Side-chain preferences of a minibinder against an oyster acetylcholine receptor subunit

The surface covered by the binder is a long run of β-strands and adjoining loops, where hydrophobic patches lie among polar and charged side chains. It belongs to neuronal acetylcholine receptor subunit alpha-3 isoform X2 from oysters (Ostreidae), and the sequence used may represent only one domain. All structures and binding effects described here are computed rather than measured.

Target sequence: MAAVSTVLAVCLFGGVNSQTPVQVKSLVDNLLSNYDKRIRPVEDQTLPVILDVSFSLISIIGVDEVNEKLETSGYLTIQWTDSLLRWDPASNNGISTIFLPQNDIWKPDIVLGNGFKKFEEFGGSFYNVEVQSFGDVFWKPFQVFETQCSIDTTYFPYENIVCEIVFVVWSYTVFEVEIFKSANGINLNEYTESGVWEITRTDVKVSKESFESKMTEKR

Starting binder, 64 residues: EDDDDDDDDTPENRRRRRRRRNSRSVFKISLYMFKLPPGMTDEEREALARFFDAIYERRAEEER

Predicted structure:
């Protein structure tokens, strides 16, 4: 009787309060106590952080034909492993996933390379990243993108465009941070059709580009 | 330690090493689109989409 009652009480406690705010706070405090977000999160600092990147298009907001500007809304999904943000769920009340403000941890400085405006941080100071217990980080910065593209009137009255949205890891070379694509095209699962523009195809390419040779020409 | 460095120190190798050292990862999306004329049926939209897709494919071949 006592042994059965003890087992039932333990099971009921575990089921009701297995993951509390205090327990999550303790985990986060422990992870971040010696964490330095200025340091690339790889055990061997001679190796690059590997980013798996994809893009989800939400809408085509508009095309400004006079200024040759495409305005889109969407988000990147950027995944990397942070070796300093690992924990054992069995030792942490079964907690397998946490969410942190994006500015609490290291993240790559990815920027819009063909935009109309100066480089700005994607997302926002209160956007969260998802961190899984094996150290996988998922960052989904949502943006409105304003990019240059030309409209082709060769087939008037039919107008067509091929527009690029270009993202660059700015401060790091490929030796510090390297992009791999997750898919050959973009994700259209959440896309709301424009009614004005029809998408016929999408393409995704990853490349390595040198910018210094152009800068050194203008001595 | 210096013996472990690239001992093939020609101007071309120095330029190649600098270019690799300064290379950045770029993730590029291309969107191929056409403007929808008013009043199209679904069949007409699909036919026009195939027409422009063939044009985009031809442009891709010419760039190679």
């Amino acid at each position: 009787m006592a042994a059965v009652s003890t087992v039932l009480a333990v099971c009921l406690f575990g089921g009701v309060n297995s993951q509390t705010p205090v327990q999550v706070k303790s985990l986060v405090d422990n992870l971040l106590s010696n964490y330095d977000k200025r340091i690339r999160p790889v055990e061997d600092q001679t190796l690059p952080v590997i980013l798996d990147v994809s893009f989800s298009l939400i809408s085509i907001i508009g095309v400004d034909e006079v200024n040759e500007k495409l305005e889109t809304s969407g988000y990147l999904t950027i995944q990397w492993t942070d070796s300093l943000l690992r924990w054992d769920p069995a030792s942490n009340n079964g907690i397998s996933t946490i969410f942190l403000p994006q500015n609490d941890i290291w993240k790559p400085d990815i920027v819009l390379g063909n935009g109309f405006k100066k480089f700005e941080e994607f997302g926002g100071s209160f956007y969260n990243v998802e961190v899984q217990s094996f150290g996988d980080v998922f960052w989904k910065p949502f943006q409105v993108f304003e990019t240059q593209c030309s409209i082709d009137t060769t087939y008037f009255p039919y107008e067509n465009i091929v527009c690029e949205i270009v993202f660059v890891v700015w401060s790091y070379t490929v030796f510090e941070v390297e992009i791999f694509k997750s898919a050959n095209g973009i994700n259209l699962n959440e896309y709301t059709e424009s009614g004005v523009w029809e998408i016929t195809r999408t393409d995704v390419k990853v490349s390595k580009e040198s910018f210094e040779s152009k800068m050194t020409e203008k001595r | 330690e210096d013996d472990d460095d690239d001992d093939d120190d020609t101007p071309e190798n120095r330029r190649r090493r600098r270019r690799r050292r300064n290379s950045r990862s770029v993730f590029k999306i291309s969107l191929y689109m056409f403007k929808l004329p008013p009043g199209m049926t679904d069949e007409e939209r699909e036919a026009l989409a195939r027409f422009f897709d063939a044009i985009y494919e031809r442009r891709a071949e010419e760039e190679r």

Binder residues 23 to 35 form a strand whose backbone pairs with target strands on both sides. Along it, Phe27, Ile29 and Met33 face largely hydrophobic patches. A loop then leads into the binder's last helix, which lies across target Tyr155, Tyr158, Asn160 and Arg201. Substitutions always refer to the binder, and each variant is made from and compared with the template, the best design up to that point.

Val26→Ala/Phe27→Val/Leu31→Pro/Leu48→Met leaves predicted affinity about the same, so the starting design remains the template. Valine at 27 still meets target Val53, Phe167 and Ile179 but falls short of Leu76 and Val204. Proline, which has no amide hydrogen, loses the backbone hydrogen bond from position 31 to target Cys163 and rests against Ile186. Ala26 and Met48 keep their predecessors' partners. The contacts do not explain why the losses cost so little.

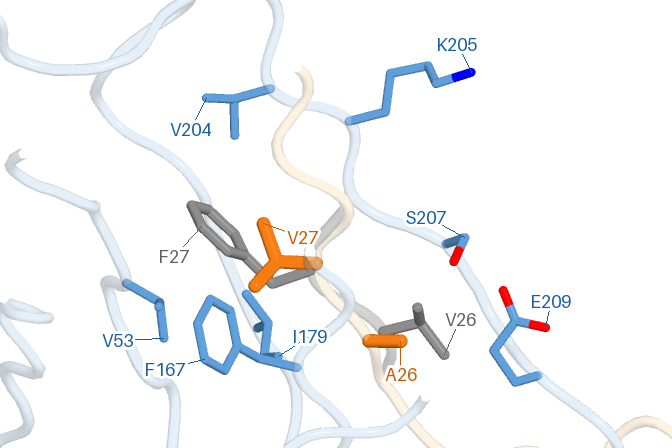
Phe27→Val and Val26→Ala, with old side chains in gray and new ones in orange, near target Val53, Phe167, Ile179 and Glu209 in blue. Each close-up shows one of several predicted models, with close polar atoms joined by dashes; the description keeps to bonds found in a majority of the models.

Val26→Tyr/Arg45→Lys makes little difference to predicted binding and is not kept. The tyrosine adds target Val166 to the existing contacts with Val168 and Glu209, while the shorter lysine loses the arginine's contact with target Glu198. These changes may cancel, or both may be minor.

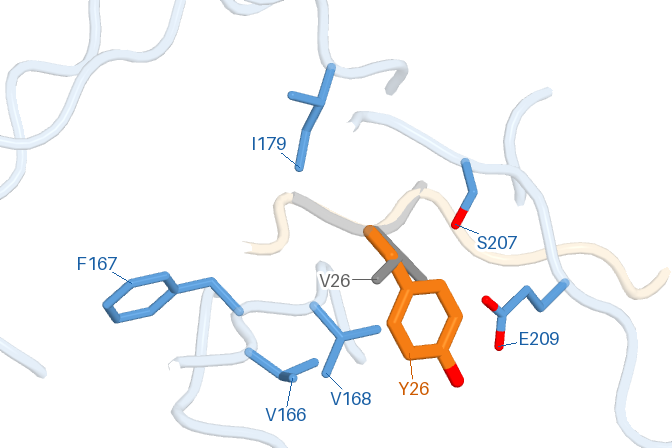
Val26→Tyr beside target Val166, Val168 and Glu209.

Tyr56→His/Ala60→Val is predicted to boost binding and becomes the template. Where the tyrosine lay against target Asn160 and Val162, the histidine hydrogen-bonds to Asn160 and Thr200, linking the helix to both flanking target strands. Binder Val60 only grazes target Arg201. A compact polar ring between polar partners is the likelier source of the gain, although neither substitution is tested alone.

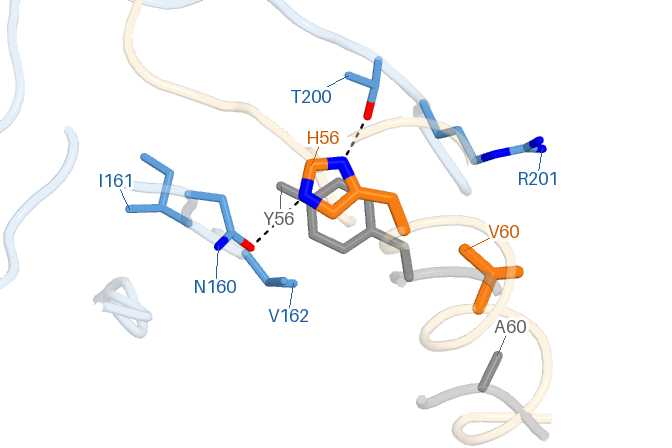
Tyr56→His and Ala60→Val with target Asn160, Val162, Thr200 and Arg201.

With His56→Leu/Glu57→Leu, predicted affinity is lower, and the template stands. Leucine can reproduce neither the histidine's hydrogen bonds to target Asn160 and Thr200 nor the glutamate's salt bridge to target Arg201. Neither new side chain settles against the surface, which suggests that aliphatic groups offer little to this polar patch.

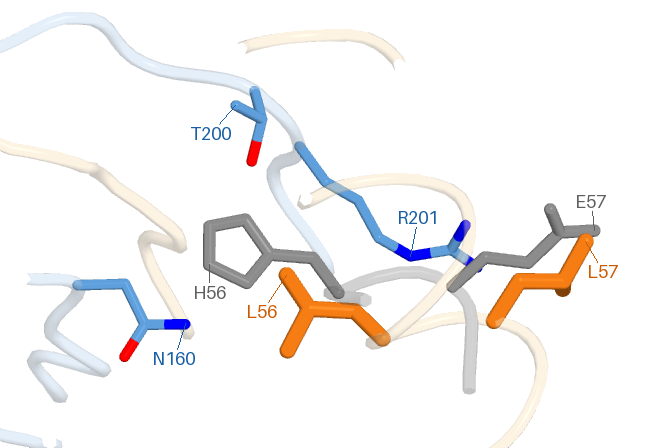
His56→Leu and Glu57→Leu near target Asn160, Thr200 and Arg201.

Arg45→Asn/Asp53→Glu has no clear effect on predicted binding and is set aside. The helix gives up salt bridges from position 45 to target Glu193 and Glu198, and from position 53 to target Arg201. Binder Glu53 instead leans on target Thr200. The bridges may be worth little because water competes for the charges, or new contacts farther along the helix may compensate.

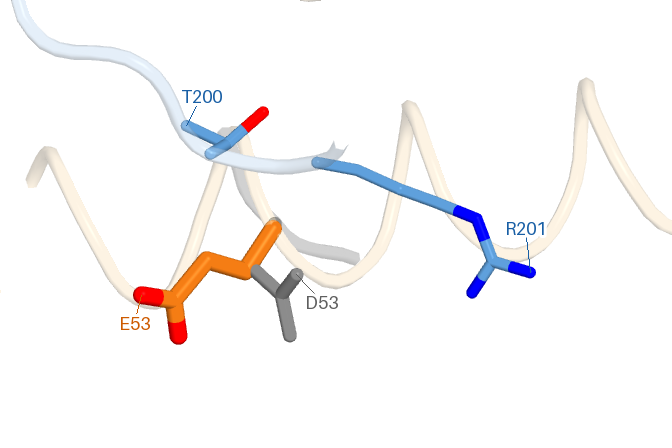
Asp53→Glu beside target Thr200 and Arg201.

Predicted affinity holds level with Ile29→Val/Leu36→Pro, leaving the template unchanged. The smaller valine retains target Phe55 and Ile186 and the backbone bond to Ile165, but loses packing against Ile165 and Phe167. In the binder's loop, proline forfeits the backbone bond to target Val196. Both positions appear to tolerate a smaller residue.

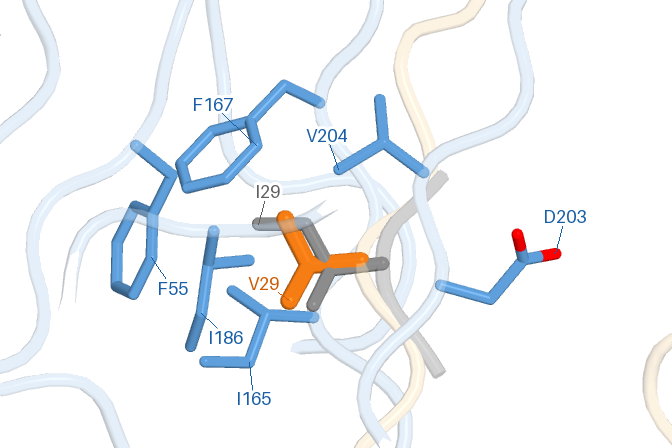
Ile29→Val among target Phe55, Ile165, Phe167 and Ile186.

Phe34→Tyr/Leu36→Tyr is predicted to diminish binding and is dropped. Near the strand's end, Tyr34 keeps its backbone bond to target Glu198 but no longer packs against it, while Tyr36 loses its hold on target Val196. Binder Met33 also parts from target Trp197. Since proline at 36 gave up the same backbone bond without a clear penalty, the added bulk or hydroxyl groups are a more plausible cause.

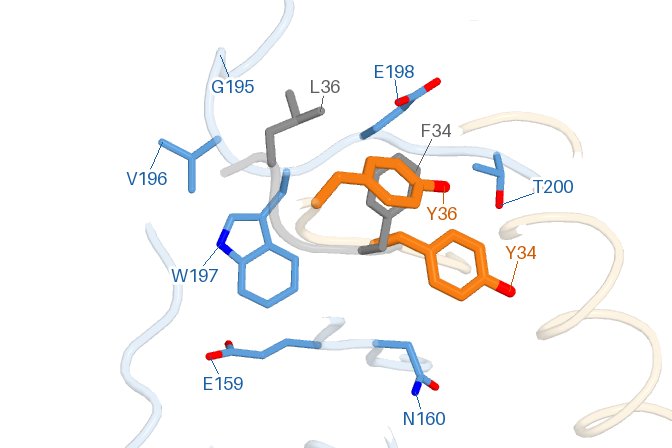
Phe34→Tyr and Leu36→Tyr with target Asn160, Val196, Glu198 and Thr200.

Arg19→Lys/Ser25→His gives much the same predicted affinity and is not carried forward. Either residue at 19 merely brushes target Ser210. Early in the strand, histidine trades the serine's hydrogen bonds to the backbone of target Val169 and Ile179 for wider contact with Val174, Val206 and Lys208, apparently an even exchange.

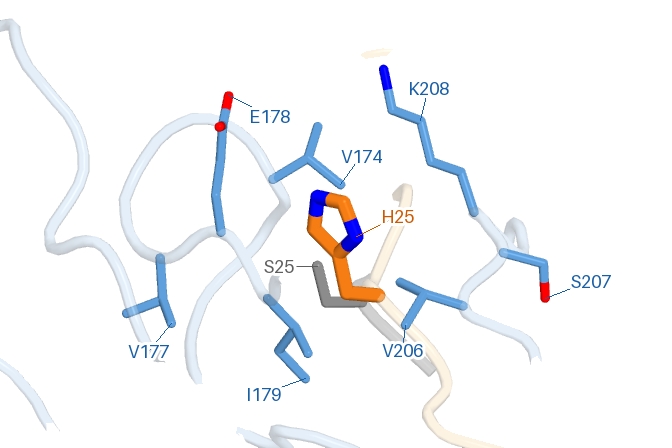
Ser25→His among target Val174, Glu178, Ile179, Val206 and Lys208.

For Phe52→Ile/Glu57→Trp, predicted affinity is lower, so the template is retained. The phenylalanine nestles among target Tyr155, Tyr158 and Asn160, a patch that isoleucine hardly reaches. Tryptophan still lies against target Arg201 but cannot form a salt bridge. Binder Phe34 and Phe51 also lose contacts, suggesting that the ring at 52 supports a larger aromatic cluster, though the lost charge may contribute.

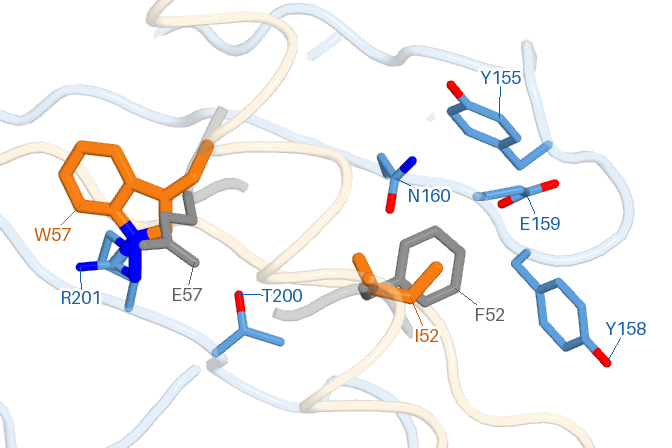
Phe52→Ile and Glu57→Trp near target Tyr155, Tyr158, Asn160 and Arg201.

With Asn22→His/Ile29→Pro/Ser30→Lys/Leu31→Ile, predicted affinity is higher, and all four substitutions enter the template. Serine at 30 offered only a backbone bond, whereas lysine also lies along target Val162 and Asp203 and forms a salt bridge with Glu164, as binder Lys28 switches to target Glu209. Ile31 exchanges target Thr202 for the more hydrophobic Ile186 and Ile199. Proline often disrupts strands, yet here it keeps the isoleucine's packing and the backbone bond to target Ile165, presumably through its carbonyl. His22 remains peripheral. The gain cannot be assigned to any single change.

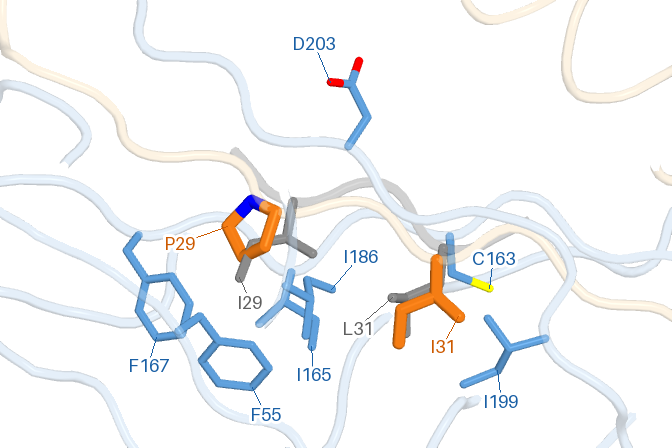
Ile29→Pro and Leu31→Ile among target Phe55, Ile165, Phe167, Ile186 and Ile199.

Val26→Ile/Met33→Tyr is predicted to diminish binding and is discarded. Position 26 keeps the same partners. Tyrosine occupies the methionine's pocket of target Ile60, Ile161, Trp197 and Ile199 and also reaches target Val63, Leu70 and Cys163, while binder Ile31 loses target Ile186. More contact need not mean a better fit: a rigid ring with a hydroxyl may suit this nonpolar pocket less well than flexible methionine.

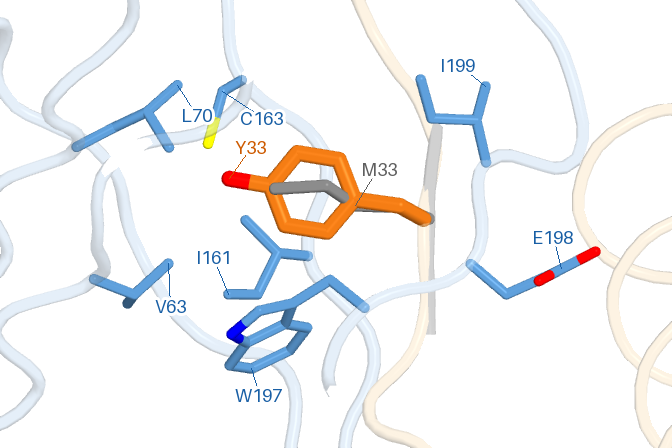
Met33→Tyr among target Val63, Leu70, Ile161, Trp197 and Ile199.

Arg21→Gln/Lys30→Leu leaves predicted binding essentially unchanged and is not adopted. Glutamine loses the arginine's contact with target Phe175. Leucine gives up the salt bridge to target Glu164 but still rests against that residue and Asp203, and now Lys205 too. A positive charge at 30 therefore seems dispensable.

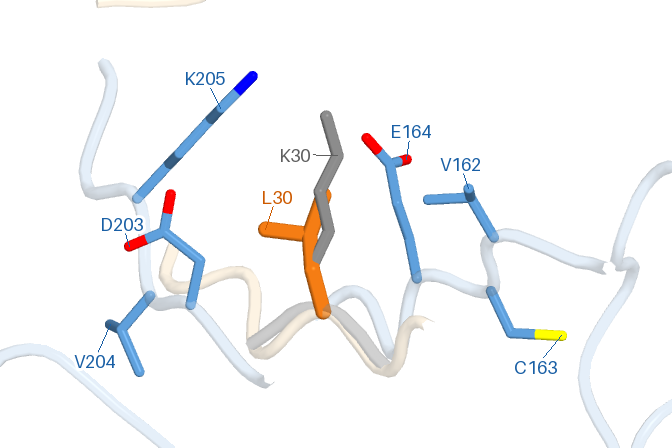
Lys30→Leu beside target Val162, Glu164, Asp203 and Lys205.

Lys28→Arg/Ala49→Phe is predicted to boost binding, and this variant takes over as the template. The lysine formed a salt bridge only with target Glu209, whereas arginine's broad guanidinium group engages Glu164 as well. On the helix, phenylalanine covers target Glu198 and Thr200, which alanine scarcely reached. Better charge pairing, a filled gap or both could account for the result.

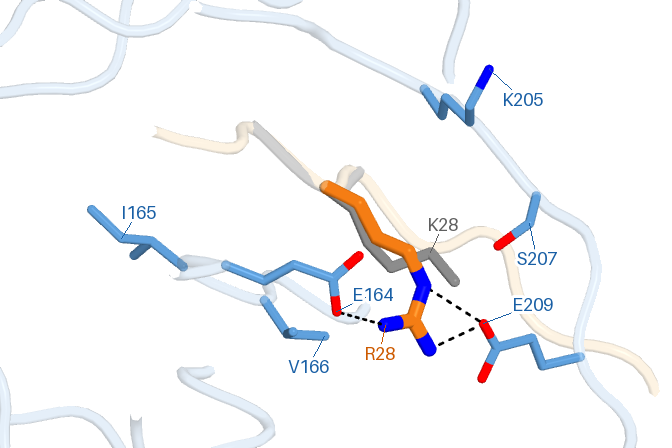
Lys28→Arg with target Glu164, Val166 and Glu209.

Phe51→Trp/Ile55→Trp yields lower predicted affinity and is not retained. Both helix positions still touch target Tyr155, and binder Trp55 extends to target Asn160. However, binder Phe34 loses Asn160 and binder Phe52 loses Tyr155, so the large indole rings may be displacing well-seated neighbours.

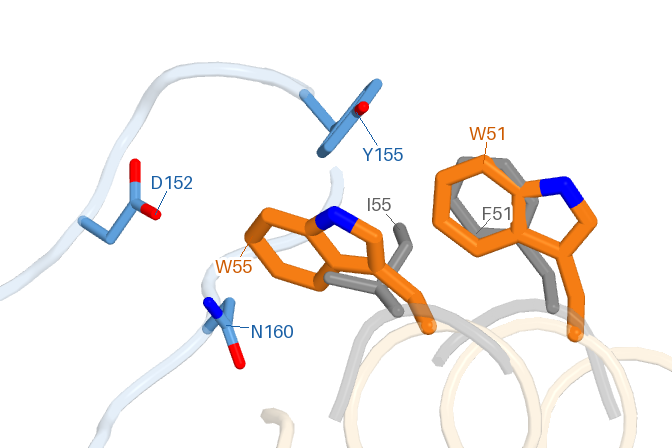
Phe51→Trp and Ile55→Trp near target Asp152, Tyr155 and Asn160.

With Phe34→Lys/Met40→Ile/Phe49→Asn/His56→Ser, predicted affinity is far lower, and the template stays. Lys34 preserves the backbone pairing but loses target Asn160, Asn49 leaves target Glu198 and Thr200, and Ser56 makes none of the histidine's hydrogen bonds. Position 40 has no lasting contact in either form. Binder Asp53 also loses its bonds to target Arg201. The size of the drop probably reflects several losses around one patch.

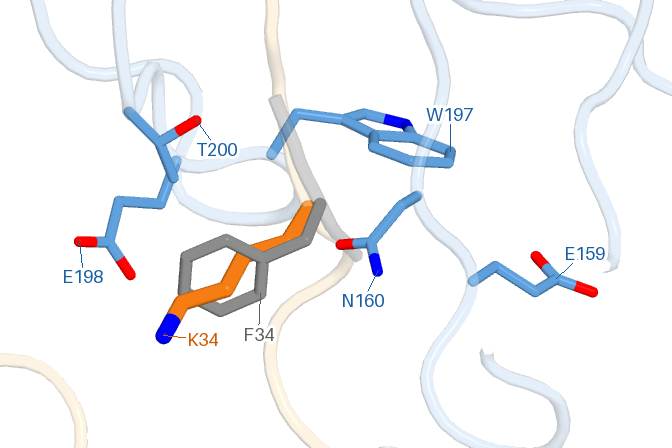
Phe34→Lys beside target Asn160, Glu198 and Thr200.

Lys35→Gln/Asp53→Glu is predicted to bind about as well as the template and does not replace it. Glutamine loses the salt bridges to target Glu65 and Glu159, yet keeps the backbone bond to Glu159 and the packing against Val196 and Trp197. Binder Glu53 again lacks the aspartate's link to target Arg201. These charge pairs seem to add little overall.

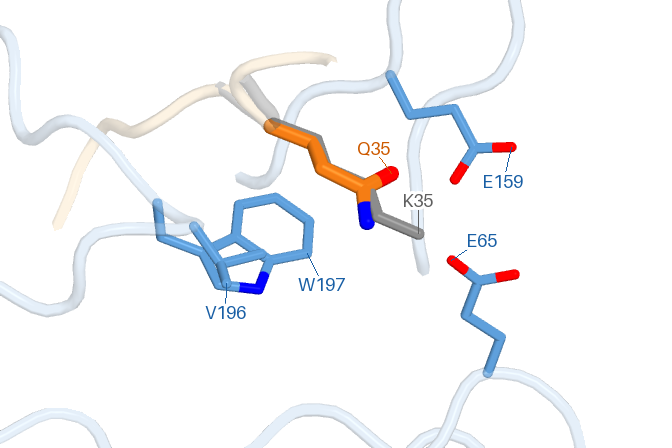
Lys35→Gln with target Glu65, Glu159, Val196 and Trp197.

The best design overall carries Asn22→His/Lys28→Arg/Ile29→Pro/Ser30→Lys/Leu31→Ile/Ala49→Phe/Tyr56→His/Ala60→Val. Its predicted affinity is far higher than that of the starting binder, and its interface is modelled with confidence.

Final sequence: EDDDDDDDDTPENRRRRRRRRHSRSVFRPKIYMFKLPPGMTDEEREALFRFFDAIHERRVEEER

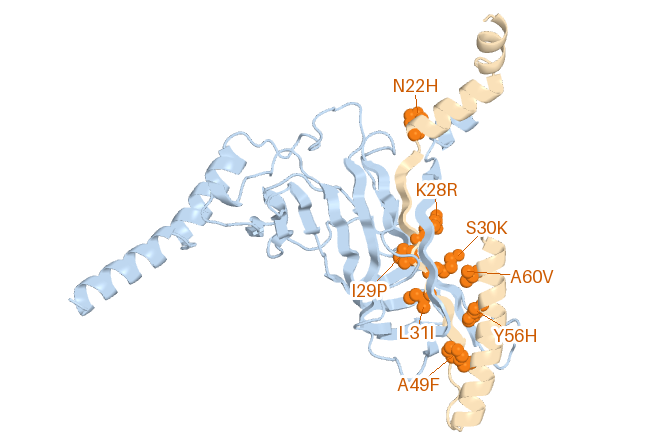
The final complex, with the target in pale blue, the binder in pale orange and side chains that differ from the start as orange spheres.

Against this target, the predictions favor a backbone-paired strand across binder positions 23 to 35, backed by a closely fitted helix. One face of the strand is best kept nonpolar, with Phe27, Pro29, Ile31 and a flexible Met33, although valine is tolerated at 27 and 29. On the other face, the favored designs place arginine at 28 between target Glu164 and Glu209, and lysine or leucine at 30. Over target Tyr155, Tyr158, Asn160, Glu198 and Thr200, they use phenylalanines at 34, 49 and 52 and a hydrogen-bonding histidine at 56, with Glu57 facing target Arg201. Because substitutions came in groups, these individual preferences remain inferences.

The salt bridges from binder positions 30, 35, 45 and 53 appear negotiable. The predictions argue against tyrosine in the pocket at 33, paired tyrosines at 34 and 36, and paired tryptophans at 51 and 55. Above all, they disfavor stripping both the aromatic cover and the hydrogen bonds from the patch around target Asn160 and Thr200.